The nanobody covers a surface of strands and loops, with a little helix, on 7,8-dihydroneopterin aldolase from Chloroflexota. Every structure and every change in binding here is computed, by a model that scores predicted interfaces, and none is measured.

Target: MYYNIVKKNKVDTIIIEEIELFCIVGVNQWERETPQRILVDLLLETDLSSSIKTDKIANTVNYRDIVKKVSRLVKNSNYKLIESLAGKLADECLGEPLVTGVTVTLKKPGAVRFSKSVGVKIHREK

Starting nanobody: QVQLVESGGGLVRTGGSLRLSCAASGSLSGKLVFKWYRQAPGLQREWIATIATFGGTYYASSVEGRFTGSRENEETVYLYLNNLEPEDTAVYYCEVEDTDTQEKYWGQGTQVTVSS

Computed backbone of the complex, before any changes:
Amino acid sequence: MYYNIVKKNKVDTIIIEEIELFCIVGVNQWERETPQRILVDLLLETDLSSSIKTDKIANTVNYRDIVKKVSRLVKNSNYKLIESLAGKLADECLGEPLVTGVTVTLKKPGAVRFSKSVGVKIHREK
Amino acid sequence: QVQLVESGGGLVRTGGSLRLSCAASGSLSGKLVFKWYRQAPGLQREWIATIATFGGTYYASSVEGRFTGSRENEETVYLYLNNLEPEDTAVYYCEVEDTDTQEKYWGQGTQVTVSS
Repeated sequence: MYYNIVKKNKVDTIIIEEIELFCIVGVNQWERETPQRILVDLLLETDLSSSIKTDKIANTVNYRDIVKKVSRLVKNSNYKLIESLAGKLADECLGEPLVTGVTVTLKKPGAVRFSKSVGVKIHREK
Repeated sequence: QVQLVESGGGLVRTGGSLRLSCAASGSLSGKLVFKWYRQAPGLQREWIATIATFGGTYYASSVEGRFTGSRENEETVYLYLNNLEPEDTAVYYCEVEDTDTQEKYWGQGTQVTVSS
């Protein structure tokens, strides 16, 4: 089966690193009762050529708005699986008109003995 | 090497208010997350508030709207207890986590007693 590979090696991104959030996540009873610390990275694929050329805020992604929306989504969440939460975060980011793709990395620091963190990294496109 | 000093507890009538404080000192290398817990006699310790490294606050439903956490600085936080009820009687504990090392430290607790 052939598929056409159009290599888009130069996709502009906006980087938002280590958003610190607390939420109920996990399957164990103790995880259902106390919010856990999570760290979220977002890489937002978007065409920055217009904002680079015009220096206008209206022509770029409002990353403060995205952080607020992501934070509200996480605060109100109680998923059992971190990948379920990560998928919902990706959907939220793709709801932004100028965002064409997103990579979400979601980590639980110190969740497993002998490991600094465990997490998921997912990529979604419009 | 790391010390937590909780203070501000005491005896108060129903409807009263108190301010608890938690001050961390010693060998702390990262930014700090503070959590407040309480334990009433014969009950399990209950999480009640989290104060995140950048000042975000989170509350258990049992205290939301009545208790308010705030960060004074990198090493000191407050918990304002308002509209206190006898059911709020407990020893209140502060936990600090150093986010670089993920080490957690506890204080000795401060007693809050709410009389009817």

Numbering runs sequentially along each chain, not by an antibody scheme. Each round mutates the parent sequence, the best nanobody so far, and is compared with it.

## Round 1: Y58F

What follows from Y58F, which removes a hydroxyl from the binder's CDR2?

Prediction: The variant ranks lower and is dropped. Neither it nor the starting nanobody docks convincingly, so contacts offer no explanation.

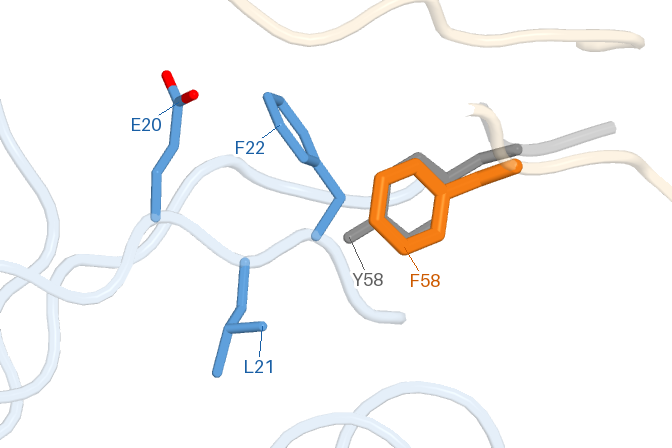
Y58F near target E20, L21 and F22, with the old side chain gray, the new one orange and target residues blue. These views use one predicted model apiece and draw its polar contacts as dashes; some don't hold up in repeat predictions, and the text doesn't count them.

## Round 2: A52P and Y58A

How does CDR2 take to a rigid proline and a shortened side chain, A52P with Y58A?

Prediction: The pair is inferior by the score, so the starting sequence stays. The binding mode is still uncertain, and neither mutation can be singled out.

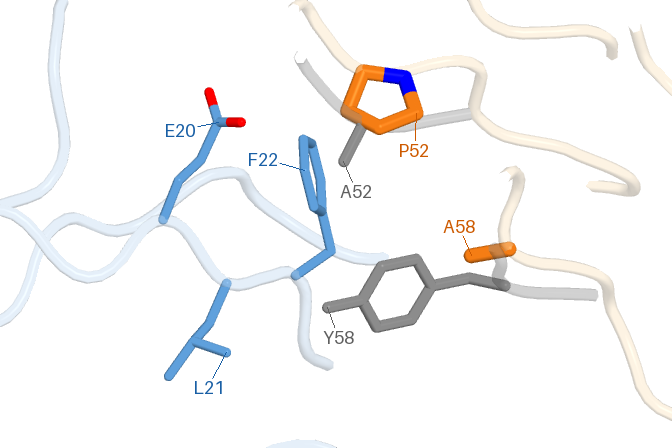
A52P and Y58A with target E20, L21 and F22.

## Round 3: T50V and Q102H

What happens with T50V in CDR2 and Q102H in CDR3?

Prediction: Predicted affinity rises sharply, and this becomes the parent sequence. A well-defined complex appears, with binder V50 against target F22 and binder H102 against target P109 and G110. Replacing threonine's hydroxyl with a methyl plausibly suits the phenyl ring, while histidine offers proline a flat face. The credit cannot be divided between them.

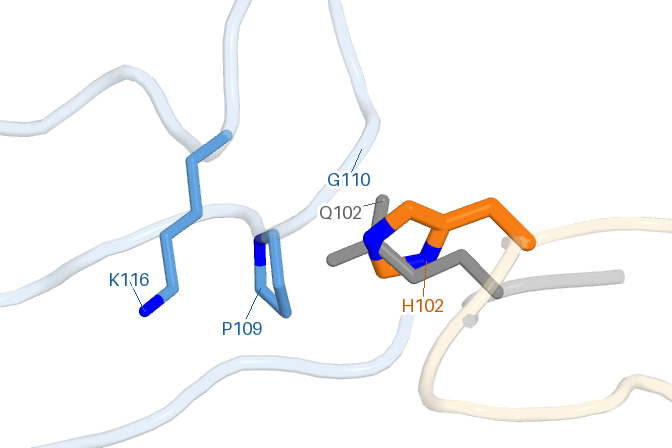
Q102H with target P109, G110 and K116.

## Round 4: V50A and F54S

How do two smaller CDR2 side chains, V50A and F54S, fare?

Prediction: Together they are predicted to impair binding and are discarded. A50 still touches target F22, while position 54 trades packing on target E20 for a hydrogen bond from its own backbone. Binder Y58 also loses its hydrogen bond to the F22 backbone. Less filling may loosen the loop's fit.

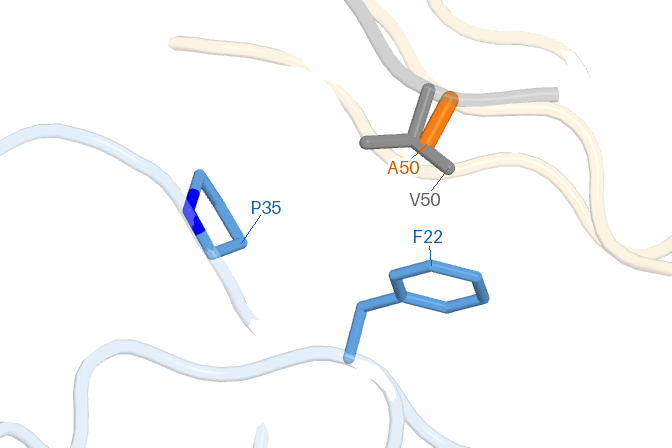
V50A with target F22 and P35.

## Round 5: F54R and Y58W

What do a positive charge and a larger ring, F54R and Y58W, do in CDR2?

Prediction: The variant ranks higher, and both mutations carry forward. Where F54 lay against target E20, R54 forms a salt bridge with target E18 and a hydrogen bond to its backbone. W58 keeps tyrosine's packing on target L21 and F22 and its bond to the F22 backbone. Arginine seems suited to this acidic stretch, though either mutation could contribute.

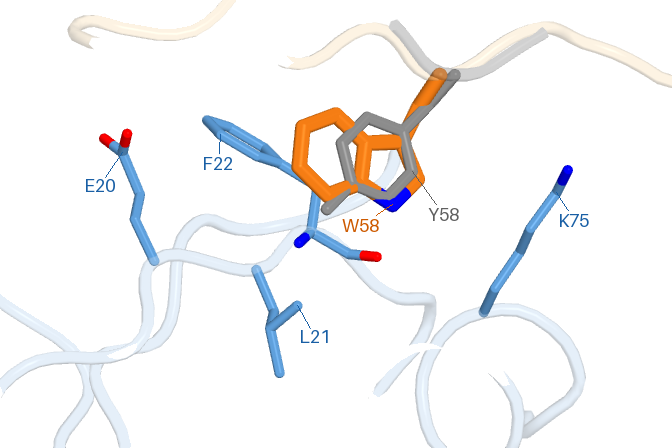
Y58W with target E20, L21, F22 and K75.

## Round 6: T99V and H102G

How does CDR3 respond to T99V with H102G?

Prediction: Predicted affinity falls, and the parent sequence stands. V99 rests on target R37 as threonine did, but G102 has no lasting contact where histidine met target P109 and G110. Losing the ring is the likelier cause, although it is not tested alone.

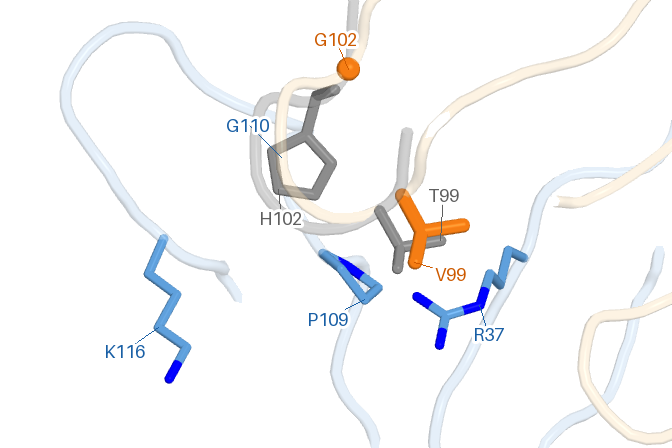
H102G and T99V with target R37, P109, G110 and K116.

## Round 7: A52G

What comes of removing a single CDR2 methyl group with A52G?

Prediction: This mutation is predicted to improve binding and joins the parent sequence. Alanine packed against target F22, whereas glycine only grazes E20 and F22. Binder W58, however, now reaches target E20 too. The extra room or backbone freedom may let the loop settle more snugly.

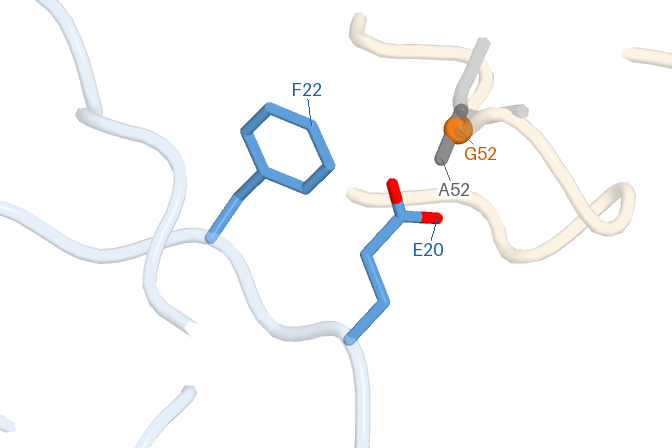
A52G with target E20 and F22.

## Round 8: G52D

What does G52D, an acid at the same position, do?

Prediction: It ranks far lower, so glycine stays. Unlike glycine, aspartate presses on target E20 and F22, bringing two negative charges together. Binder K35 and W47 lose their packing on target T34, and R54 its bond to the target E18 backbone. Crowding compounded by repulsion is a likely explanation.

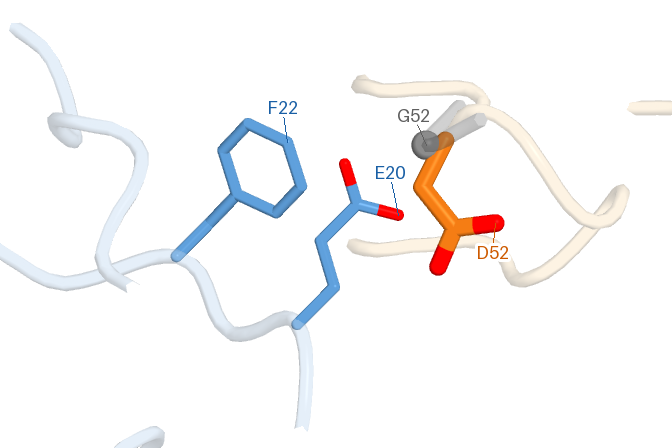
G52D with target E20 and F22.

## Round 9: R54H and T99A

What is the effect of R54H in CDR2 with T99A in CDR3?

Prediction: The combination is inferior by the score and is set aside. Histidine, shorter and mostly neutral, gives up arginine's salt bridge and hydrogen bond to target E18 and merely brushes E20. Alanine scarcely reaches target R37, on which threonine rested. Either loss could matter.

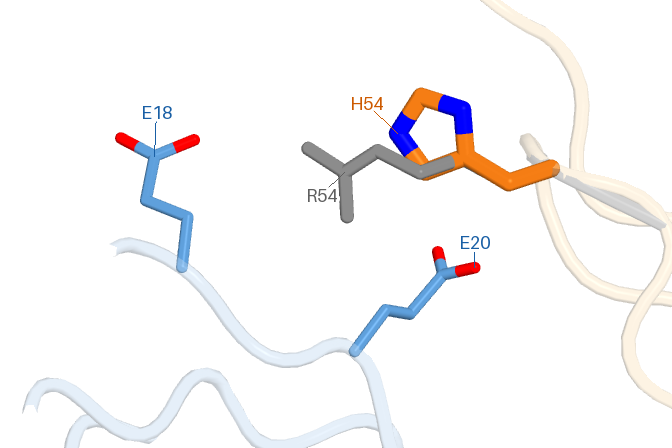
R54H with target E18 and E20.

## Round 10: G52L and W58E

How does CDR2 fare with G52L and W58E?

Prediction: Predicted affinity drops steeply, and neither is kept. Leucine packs on target E20, L21, F22 and R37, far more than glycine did. E58 gains a salt bridge to target K75 and still touches F22, but lacks tryptophan's backbone bond and its contacts with E20 and L21.

Elsewhere, binder K35 and W47 pick up target F22 and the R54 backbone bonds to target E20, while binder V33 leaves F22 and K35 loses target T34 and P35. The binder seems to shift, and its new contacts do not compensate.

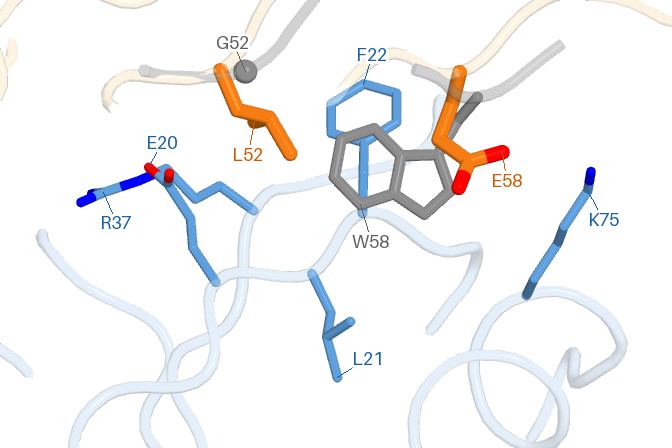
W58E and G52L with target E20, L21, F22, R37 and K75.

## Round 11: T53I

What happens when T53I makes this CDR2 position nonpolar?

Prediction: The variant ranks lower, and threonine is retained. Isoleucine keeps the backbone hydrogen bond to target E20 but loses threonine's side-chain bond and packing there. Binder R54 also loses its bond to the target E18 backbone and lies near the like-charged target R37. The hydroxyl probably helps position the loop.

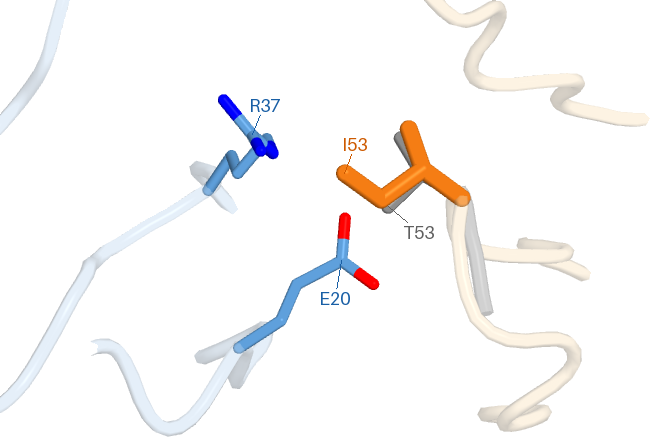
T53I with target E20 and R37.

## Round 12: V33Y

What does V33Y, a large aromatic in CDR1, change?

Prediction: The score is about level, and the parent sequence keeps valine. Tyrosine preserves the contact with target F22 and extends to R37. There appears to be room, but no clear reward for filling it.

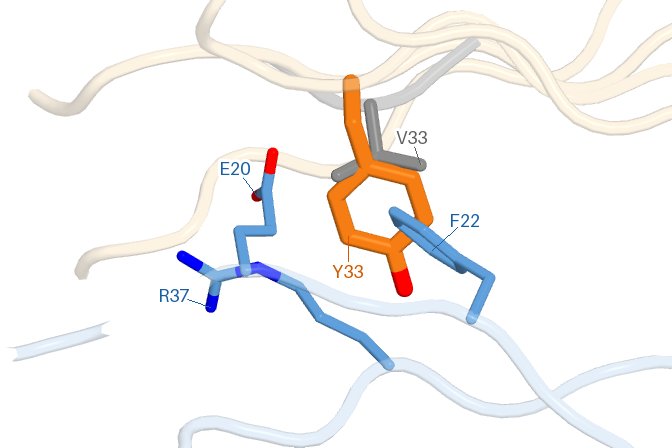
V33Y with target E20, F22 and R37.

## Round 13: G52S

How does a small polar side chain in CDR2, G52S, compare?

Prediction: Serine is predicted to impair binding and is not adopted. It hydrogen-bonds to target E20 and packs on F22, both of which glycine only skims, yet binder W58 loses its E20 contact. As with alanine, even a small side chain seems to obstruct the fit.

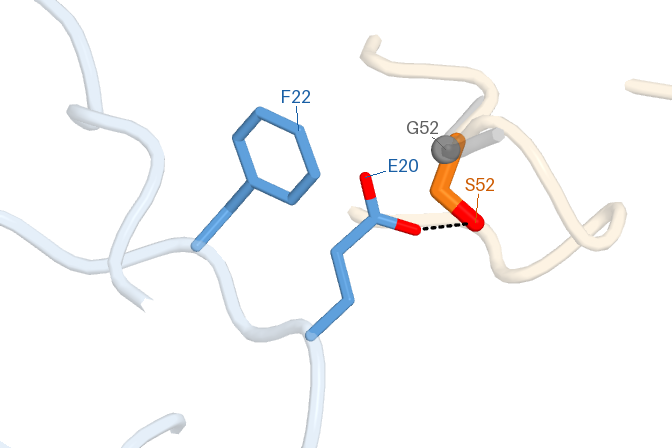
G52S with target E20 and F22.

## Round 14: V50A and R54S

What follows from V50A paired with R54S in CDR2?

Prediction: Predicted affinity falls, leaving the parent sequence in place. A50 still meets target F22, but S54 loses arginine's hold on target E18 and hardly reaches E20. Binder V33 gains target R37, and binder K35 trades target T34 for F22. Binder T99 leaves R37, and W58 loses its bond to the F22 backbone. That bond also vanished in round 4, suggesting that V50 supports it, though V50A is never tested alone.

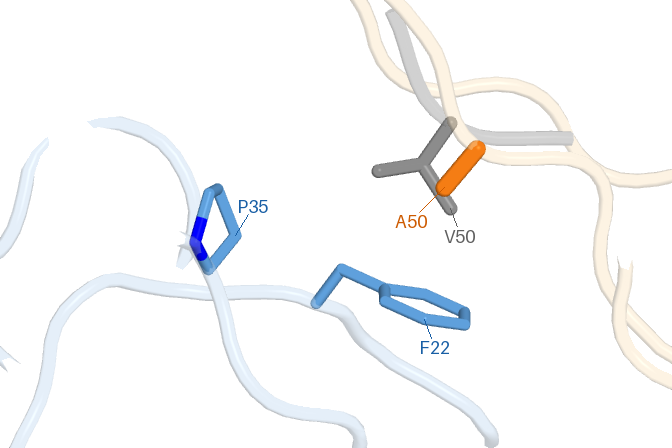
V50A with target F22 and P35.

## Round 15: G52I

What does a branched hydrophobic side chain, G52I, do in CDR2?

Prediction: It is far inferior by the score and is discarded. Glycine sat lightly by target E20 and F22, but with isoleucine no reliable complex emerges. This is consistent with too little room at position 52.

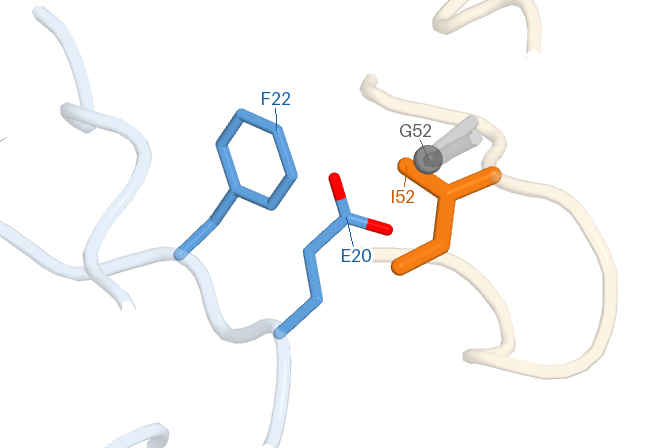
G52I with target E20 and F22.

## The final nanobody

The best design comes from round 7 and carries T50V, A52G, F54R, Y58W and Q102H. It ranks far higher than the start and has a confidently predicted interface.

Final sequence: QVQLVESGGGLVRTGGSLRLSCAASGSLSGKLVFKWYRQAPGLQREWIAVIGTRGGTWYASSVEGRFTGSRENEETVYLYLNNLEPEDTAVYYCEVEDTDTHEKYWGQGTQVTVSS

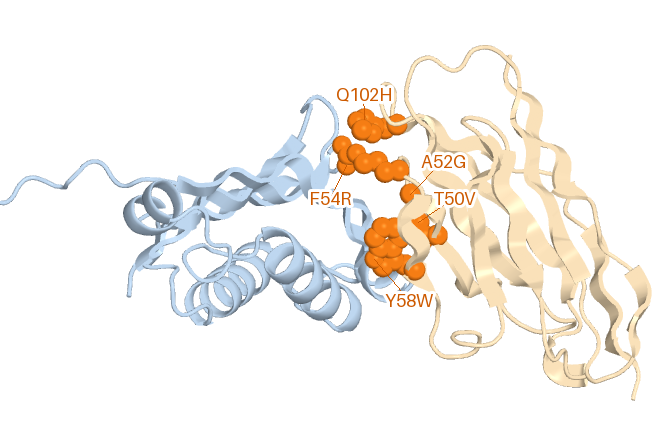
The final complex, with the target pale blue, the binder pale orange and side chains that differ from the start as orange spheres.

## What this target wants

The predictions favor a CDR2 fitted closely to the target strand from E18 to F22. Target F22 takes nonpolar packing from binder V33, V50 and W58, with W58 also bonding to its backbone. The acidic end suits a hydroxyl at binder 53 for target E20 and a long, positive side chain at 54 for E18. Binder 52 does best as glycine.

Around this core, binder H102 lays a ring on target P109 and G110, and T99 rests on target R37. Binder K35, Y37 and W47 cover the target's T34–P35 loop, and binder E64 pairs with target K75, although these four are never mutated.

The predictions argue against side chains at 52, especially bulky or acidic ones, and against losing the hydroxyl at 53. Shrinking 50, 54, 58, 99 or 102 also looks unfavorable, though that evidence comes mostly from paired mutations. An added contact seems worth having only if the neighboring ones survive.